# Mutating a nanobody against a toxin

The target is a toxin, or possibly one domain of it: MNDYEKLVSSIQKDVTVLEIDLYNQTGCYGLYRNGKIYIEKTLSTRQKKNILAEEYGHYQTSVGTILNQNCTENRKQELKARNVALEQLVTLDDLIRCSEAGLSNHYSCAEFLEIDVETLKNVITYYRQKYGATYLYKGRIFEFRDYSVMVLNTGLT

The starting nanobody, numbered sequentially along its chain: EVQLVESGGGVVQPGGSLRLSCAASGFTGRILAMYWYRQAAGIERELIASIYIRGTTDYVDSVKGRFTISRDNSENTMYLQMNSLRAEDTGLYYCAAYIQLPGRPPADYWGQGTLVTVSS

Here is the predicted structure of the unmutated complex.
Amino acid sequence: MNDYEKLVSSIQKDVTVLEIDLYNQTGCYGLYRNGKIYIEKTLSTRQKKNILAEEYGHYQTSVGTILNQNCTENRKQELKARNVALEQLVTLDDLIRCSEAGLSNHYSCAEFLEIDVETLKNVITYYRQKYGATYLYKGRIFEFRDYSVMVLNTGLT
Amino acid sequence: EVQLVESGGGVVQPGGSLRLSCAASGFTGRILAMYWYRQAAGIERELIASIYIRGTTDYVDSVKGRFTISRDNSENTMYLQMNSLRAEDTGLYYCAAYIQLPGRPPADYWGQGTLVTVSS
């Protein structure tokens, strides 16, 4: 059993967890509603684990029913805050420093930045969603791939 | 292990001020962000203020200009200075922190809350 499946097994003793086509229906990747936790089925196992942990936290600390409108808006605000935190954990300047140090793989770059590899992959995925597959910054071309990034010096500083 | 302890809640008259504190302890790691949430009776907990590891802040519109979130030099204690308090600010105020423990992905940790009552 992977870490996500272990977490689901533990949580389902307490609250129902359902994997559904959530994003197309709601615009959310995770949702706690009517005593149940919903997770977008197309996410990777690690993404599902992180979201499940967050939604279970909402279940454990909530009092009363989450209203549909309030849940959606509060969920968007929480996601925005999480992405801001991740952006400040690993900036584009940090990725430039990683590239200039000659660090060519996720493990060495994550060690240099003092973060876990999965968090680094999440930040890179977020930057790809934010800027697209290619982004020019401070004379470098960033190529954001699935869970990786290449930084190319254009010679334009 | 990770502990977040809020303090500074109490009863205050409209127009008054309170300063909430949140001390984080019991871990080795980085605090990526710290948050204040509030929950009034019968409604969903809402995020009202954030401070991030690099020092930027964000606020919900209803508290902008009245509330100030800050962090001490250790970055393990944060504050919420609440000025010009209104009856609608009454509620349970929670500290939360997004913390990266060594060798683990970042996760959220929560305090138990401190009650703020604004009444005449």
């Amino acid at each position: 059993m992977n870490d996500y499946e272990k977490l689901v097994s533990s949580i389902q003793k307490d609250v129902t967890v359902l994997e559904i086509d959530l994003y197309n229906q709601t615009g959310c990747y995770g949702l706690y509603r009517n005593g149940k936790i919903y997770i977008e089925k197309t996410l990777s196992t690690r993404q599902k684990k992180n979201i499940l942990a967050e939604e279970y936290g909402h279940y454990q600390t909530s009092v009363g029913t989450i209203l549909n409108q309030n849940c959606t808006e509060n969920r968007k605000q929480e996601l925005k805050a999480r992405n801001v935190a991740l952006e400040q954990l690993v900036t584009l300047d940090d990725l430039i420093r990683c590239s200039e140090a000659g660090l060519s793989n996720h493990y060495s770059c994550a060690e240099f930045l003092e973060i876990d590899v999965e968090t680094l992959k999440n930040v890179i995925t977020y930057y790809r969603q934010k800027y697209g597959a290619t982004y020019l910054y401070k004379g470098r071309i960033f190529e954001f791939r699935d869970y990786s990034v290449m930084v190319l010096n254009t010679g334009l500083t | 292990e990770v502990q977040l302890v809020e303090s500074g809640g109490g009863v205050v008259q409209p127009g008054g001020s309170l300063r909430l504190s949140c001390a984080a302890s019991g871990f080795t790691g980085r605090i990526l962000a710290m948050y204040w949430y509030r929950q009034a009776a019968g409604i969903e907990r809402e995020l009202i203020a954030s401070i991030y590891i690099r020092g930027t802040t964000d606020y919900v519109d209803s508290v902008k200009g009245r509330f100030t979130i800050s962090r001490d030099n250790s970055e393990n204690t944060m504050y919420l200075q609440m000025n010009s308090l209104r009856a609608e600010d009454t509620g349970l105020y929670y500290c939360a922190a997004y913390i990266q423990l060594p060798g683990r992905p970042p996760a959220d940790y929560w305090g138990q809350g401190t009650l703020v009552t604004v009444s005449s």

All structures here are modeled, and the effects on binding are computed estimates that no experiment has tested.

## Trial 1: Y98→F

Should I prioritize Y98→F, in the nanobody's CDR3 loop, when choosing which binders to make?

Prediction: No particular reason; expected binding is about the same. The mutation removes a hydroxyl and keeps the aromatic ring. Neither version can be placed reliably on the target, so there are no contacts to compare. The starting design remains the template, meaning the best design so far, on which each trial builds.

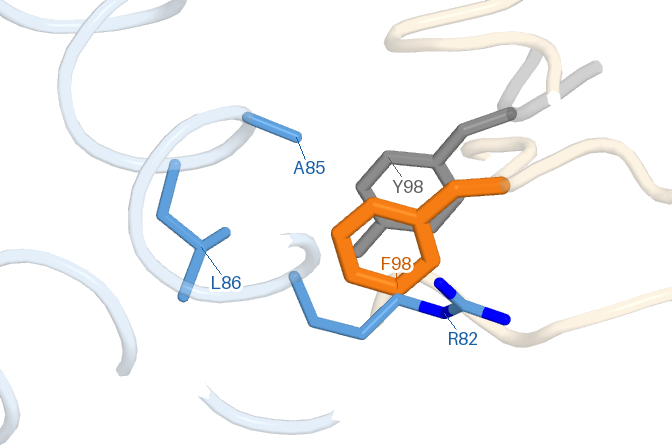
Y98→F near target R82, A85 and L86, with the old side chain gray, the new one orange and target residues blue. Here and below, any dashes link polar atoms that lie close in one sampled model; a bond that most other predictions lack is treated as absent in the text.

## Trial 2: R54→T

Does R54→T, in CDR2, make this nanobody a weaker binder of the target?

Prediction: Yes, it is modeled as weaker. A long, positively charged side chain gives way to a short, neutral one. With both binding geometries uncertain, the loss cannot be traced to a contact. The template keeps R54.

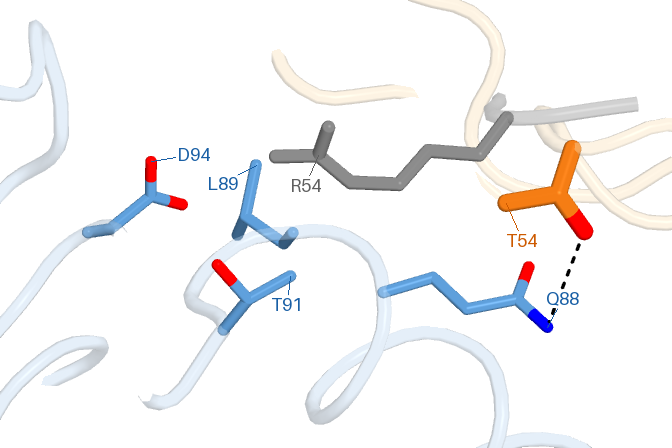
R54→T with target Q88, L89, T91 and D94.

## Trial 3: R104→K

Would R104→K, in CDR3, hurt the binder's grip on the target?

Prediction: Yes, it is expected to weaken binding. Lysine keeps the positive charge but lacks arginine's broad hydrogen-bonding tip. Whether that is the cause is unclear, since neither complex is modeled dependably. R104 stays.

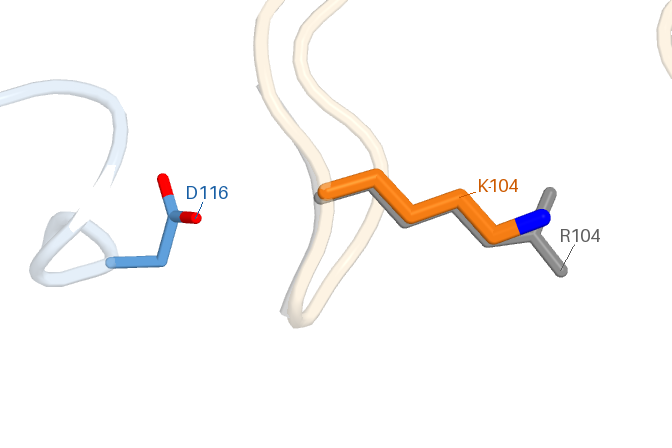
R104→K near target D116, with the old binder laid onto the new pose.

## Trial 4: P102→G

Statement: P102→G, in CDR3, would impair recognition of the target. True?

Prediction: Not true; modeled recognition improves. The binder now takes up a credible position, although G102 itself makes no consistent contact with the target. Proline restricts the backbone and glycine frees it, so the benefit may come from letting neighboring residues settle against the surface. This variant becomes the template.

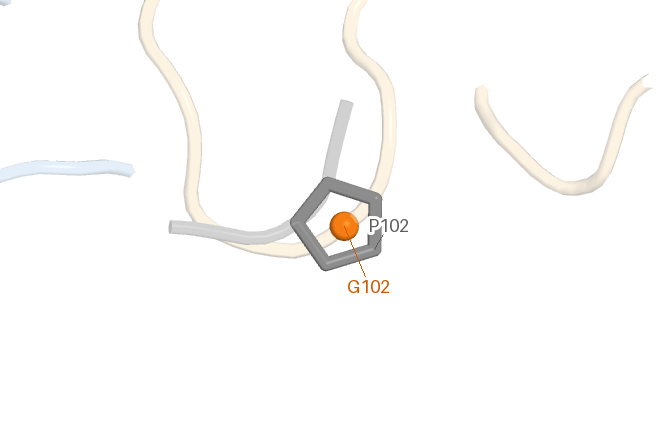
P102→G, with no target residue close enough to be drawn.

## Trial 5: L32→A/P106→L

Is the L32→A/P106→L variant a stronger or weaker binder than the template?

Prediction: Stronger, as modeled. In CDR1, the smaller A32 rests against target L89 just as leucine does. In CDR3, P106 lies against target T119, whereas L106 only grazes target L86, L89, D116 and T119.

Elsewhere, binder R30 and Q100 gain hydrogen bonds to the backbones of target L113 and D116, respectively. Binder I53 meets target L89, while binder P105 leaves target D116. The loops may be seating better overall, but neither mutation can be credited alone. Both enter the template.

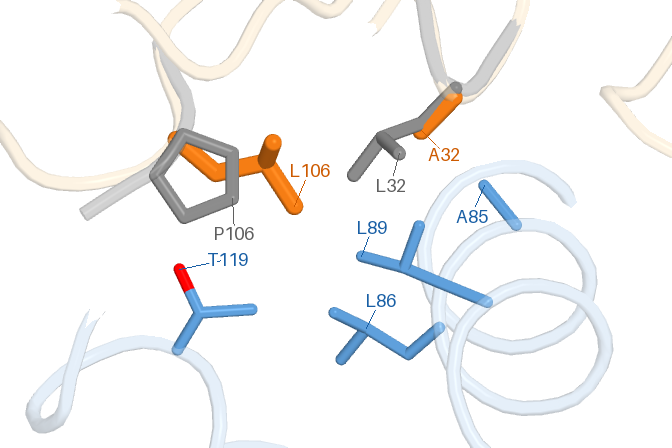
L32→A/P106→L with target A85, L86, L89 and T119, the old binder laid onto the new pose.

## Trial 6: D108→L

Does D108→L, in CDR3, raise binding?

Prediction: It doesn't; it lowers computed binding. Binder D108 forms a salt bridge with target R82, while the uncharged leucine finds no lasting partner. Binder Y98 also loses contact with target A85, and binder Q100 loses its hydrogen bond to the target D116 backbone. A new hydrogen bond from the binder L106 backbone to target T119 apparently cannot compensate. The charge pair seems valuable, and D108 stays.

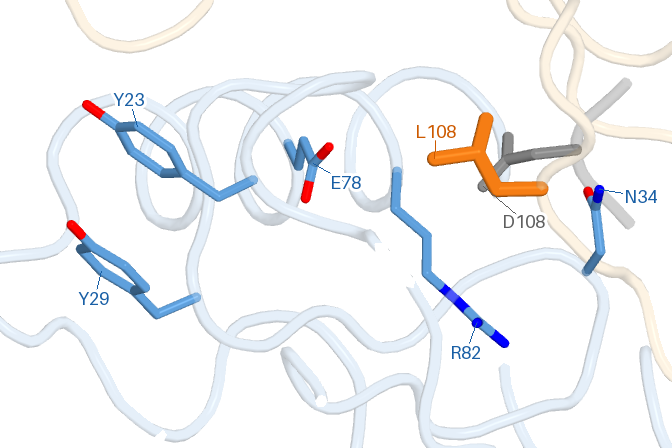
D108→L with target Y23, Y29, N34, E78 and R82.

## Trial 7: Y35→L/R54→E

Should I prioritize Y35→L/R54→E when choosing which binders to make?

Prediction: No, deprioritize it; expected binding falls sharply. In the template, Y35 of CDR1 leans on target A81. Binder R54 hydrogen-bonds with target Q88, lies against Q88 and T91, and forms a salt bridge with target D94. The variant has no reliable placement. Glutamate could repel D94, and losing the tyrosine ring could loosen the fit at A81, but these effects cannot be separated. Neither mutation is kept.

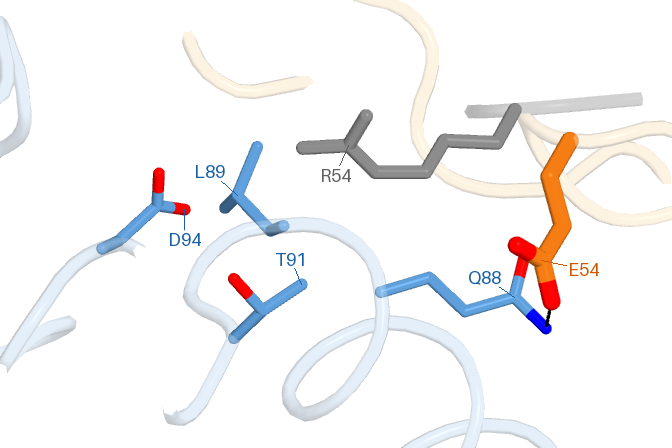
R54→E with target Q88, L89, T91 and D94.

## Trial 8: Y52→F/R54→K

Does Y52→F/R54→K, in CDR2, make this nanobody a weaker binder?

Prediction: No, modeled binding is essentially unchanged. F52 covers the same helical patch as tyrosine: target A81, V84, A85 and Q88. K54 still touches target Q88 and bonds to it through its own backbone, but lacks arginine's other contacts, including the salt bridge to target D94.

The binder also shifts. Its R45 gains a salt bridge with target E78, its I53 leaves target L89, and its Q100 loses hydrogen bonds to target D116 and T119. Gains and losses may balance. The template is unchanged.

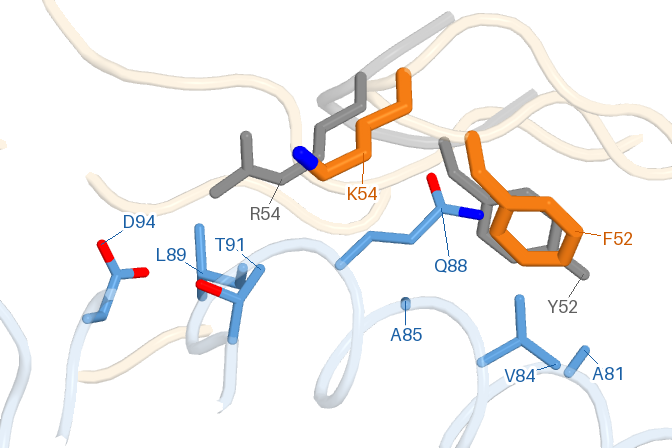
Y52→F/R54→K with target A81, V84, A85, Q88, L89, T91 and D94.

## Trial 9: Y52→R

Would the Y52→R variant hurt the binder's grip on the target?

Prediction: Yes, it is expected to weaken binding greatly. The CDR2 tyrosine lies across target A81, V84, A85 and Q88, and with arginine there the complex can no longer be modeled with confidence. This largely nonpolar patch probably suits an aromatic ring and offers little to offset burying a charge. Y52 stays.

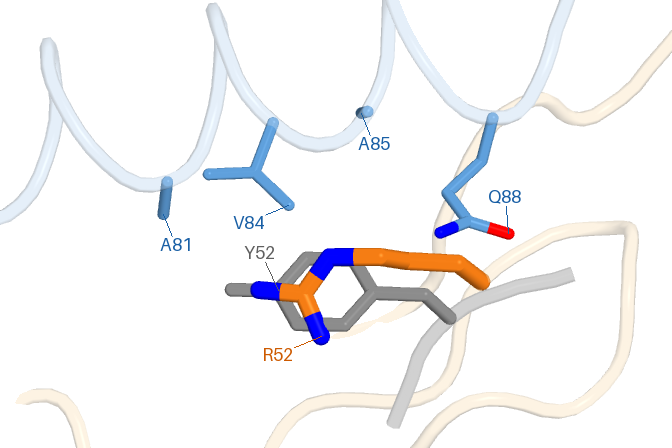
Y52→R with target A81, V84, A85 and Q88.

## Trial 10: R30→L

Statement: R30→L, in CDR1, would impair recognition of the target. True?

Prediction: Not true; computed recognition stays steady. Binder R30 hydrogen-bonds to the backbone of target L113 and E114, whereas leucine nestles against target L89. As the binder shifts, its G103 backbone gains a hydrogen bond to target D116 and its Y37 loses one to target E78. Nonpolar contact seems a fair exchange for polar bonds here. The template keeps R30.

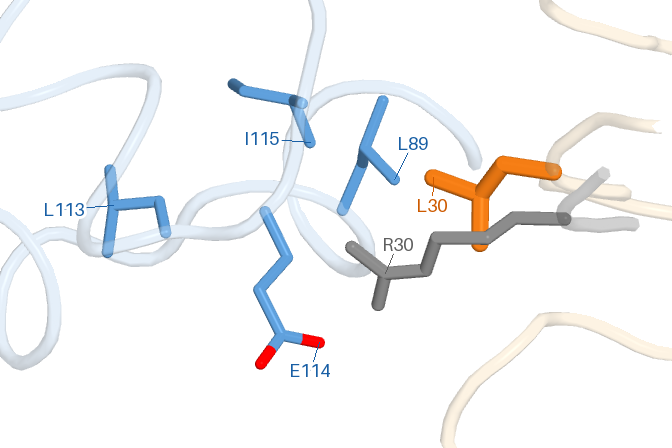
R30→L with target L89, L113, E114 and I115.

## Trial 11: R54→N

Is the R54→N variant a stronger or weaker binder than the template?

Prediction: Weaker, as modeled. Arginine reaches from CDR2 to target Q88, T91 and D94, while the asparagine variant has no well-defined position. Threonine also fares worse, and lysine is tolerated alongside Y52→F even without the salt bridge. This suggests that length and positive charge matter more than that particular bond. R54 stays.

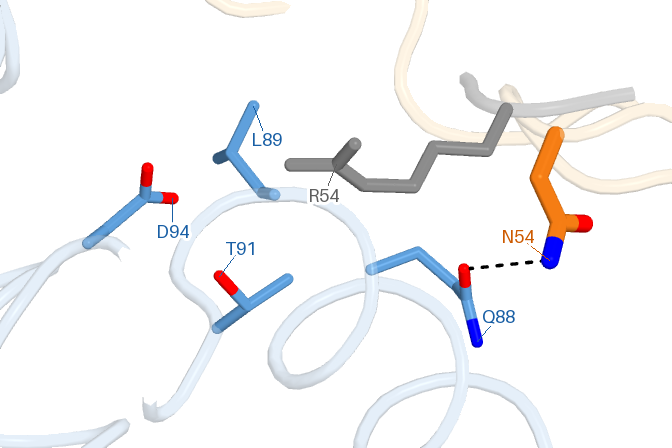
R54→N with target Q88, L89, T91 and D94.

## Trial 12: Q100→V

Does Q100→V, in CDR3, raise binding?

Prediction: It doesn't; computed binding is flat. Binder Q100 touches target I115 and D116 and hydrogen-bonds to the D116 backbone and to target T119. Valine gives up those bonds and makes nonpolar contact with target L89 and I115, which may compensate. The binder L106 backbone gains a hydrogen bond to target T119, while binder Y37 loses its bond to target E78. Valine is not adopted.

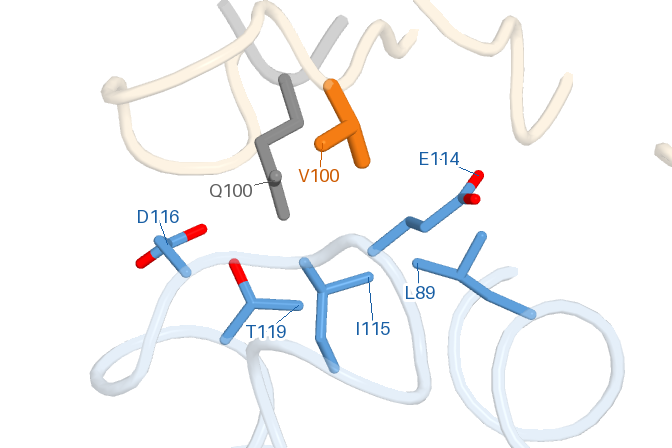
Q100→V with target L89, E114, I115, D116 and T119.

## Trial 13: Q100→Y

Should I prioritize Q100→Y when choosing which binders to make?

Prediction: No particular reason; expected binding is about the same. Tyrosine lies along target E114, I115 and D116 without glutamine's hydrogen bonds. Binder E44 gains a hydrogen bond to target T72, binder R45 a salt bridge with target E78, and the binder L106 backbone a hydrogen bond to target D116. Binder Y37 loses its bond to E78. The changes appear to cancel, and the template stands.

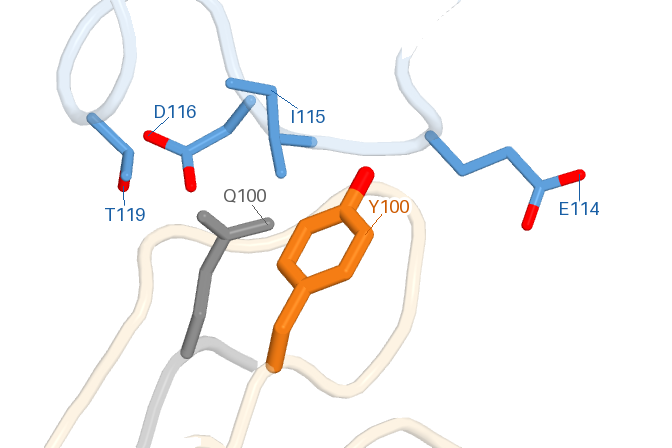
Q100→Y with target E114, I115, D116 and T119.

## Trial 14: Q100→D

Does Q100→D make this nanobody a weaker binder of the target?

Prediction: No, it is modeled as a much stronger one. Aspartate keeps glutamine's contacts, including the hydrogen bonds to the target D116 backbone and T119, and now also sits snugly against T119. Binder P105 regains contact with target D116. Binder R30 settles against target L89 and E114 but loses its bond to the E114 backbone, and binder E44 leaves target N74.

The shorter side chain may draw CDR3 closer while preserving its hydrogen bonds. Still, the contacts do not fully explain so large a gain, especially beside acidic D116. D100 enters the template.

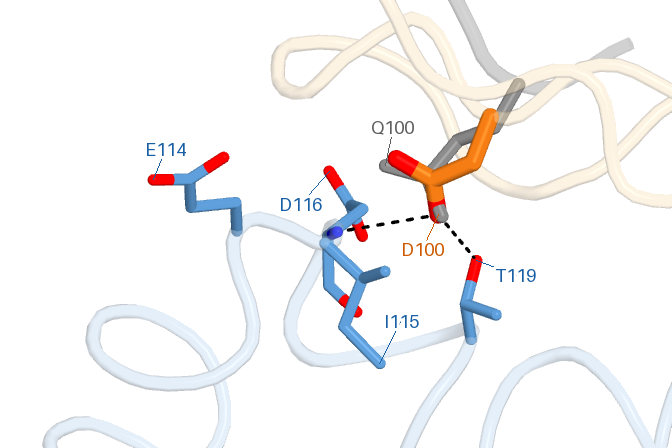
Q100→D with target E114, I115, D116 and T119.

## Trial 15: T56→S

Would T56→S, in CDR2, hurt the binder's grip on the target?

Prediction: No, binding is expected to hold steady. Both residues carry a hydroxyl and hydrogen-bond to target Q88, so threonine's extra methyl group seems to add little. The template keeps T56.

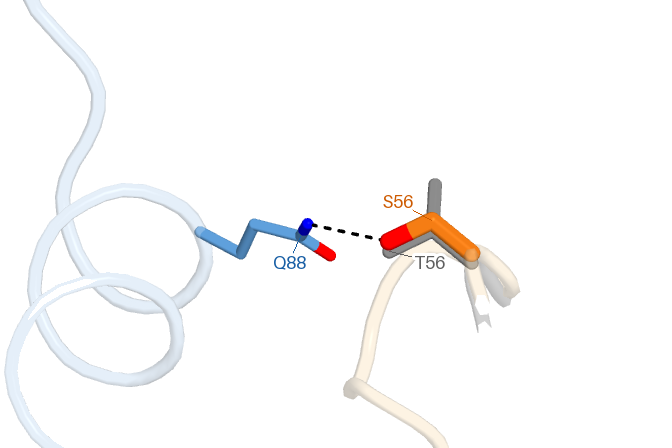
T56→S with target Q88.

## The resulting design

The best design overall comes from trial 14 and carries L32→A/Q100→D/P102→G/P106→L. It is predicted to bind far better than the starting nanobody, with moderate confidence in the modeled interface.

Its sequence: EVQLVESGGGVVQPGGSLRLSCAASGFTGRIAAMYWYRQAAGIERELIASIYIRGTTDYVDSVKGRFTISRDNSENTMYLQMNSLRAEDTGLYYCAAYIDLGGRPLADYWGQGTLVTVSS

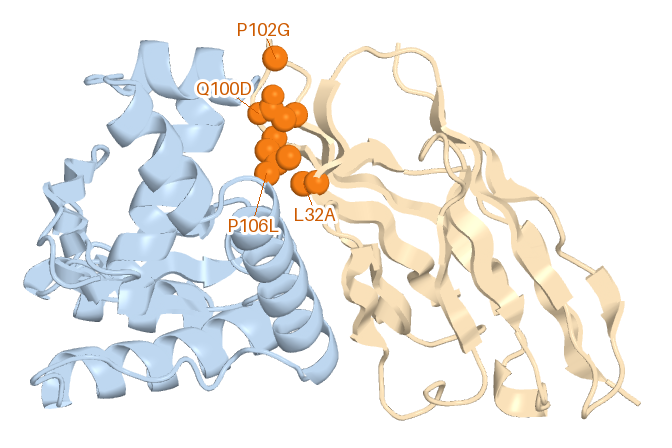
The whole final complex, with the target pale blue, the binder pale orange and side chains that differ from the start as orange spheres.

## What this target wants from a binder

Along the target helix spanning A81 to L89, the predictions favor an aromatic ring at binder position 52, with binder A32, Y35, I53 and Y98 covering the nearby surface. They also favor complementary charges: a long, positive side chain at binder 54 near target Q88 and D94, and aspartate at binder 108 opposite target R82. Either serine or threonine serves at binder 56.

At the target's I115 to T119 stretch, the predictions favor aspartate at binder 100, short and able to accept hydrogen bonds. Glycine is preferred to proline at binder 102, probably for flexibility. A32 and L106 are supported only as a pair, and binder 30 tolerates arginine or leucine.

In the binder, the predictions argue against arginine at 52, short neutral residues at 54, leucine at 108 and the Y35→L/R54→E combination. Lysine at 104 is also disfavored, though it is tried only in the starting design.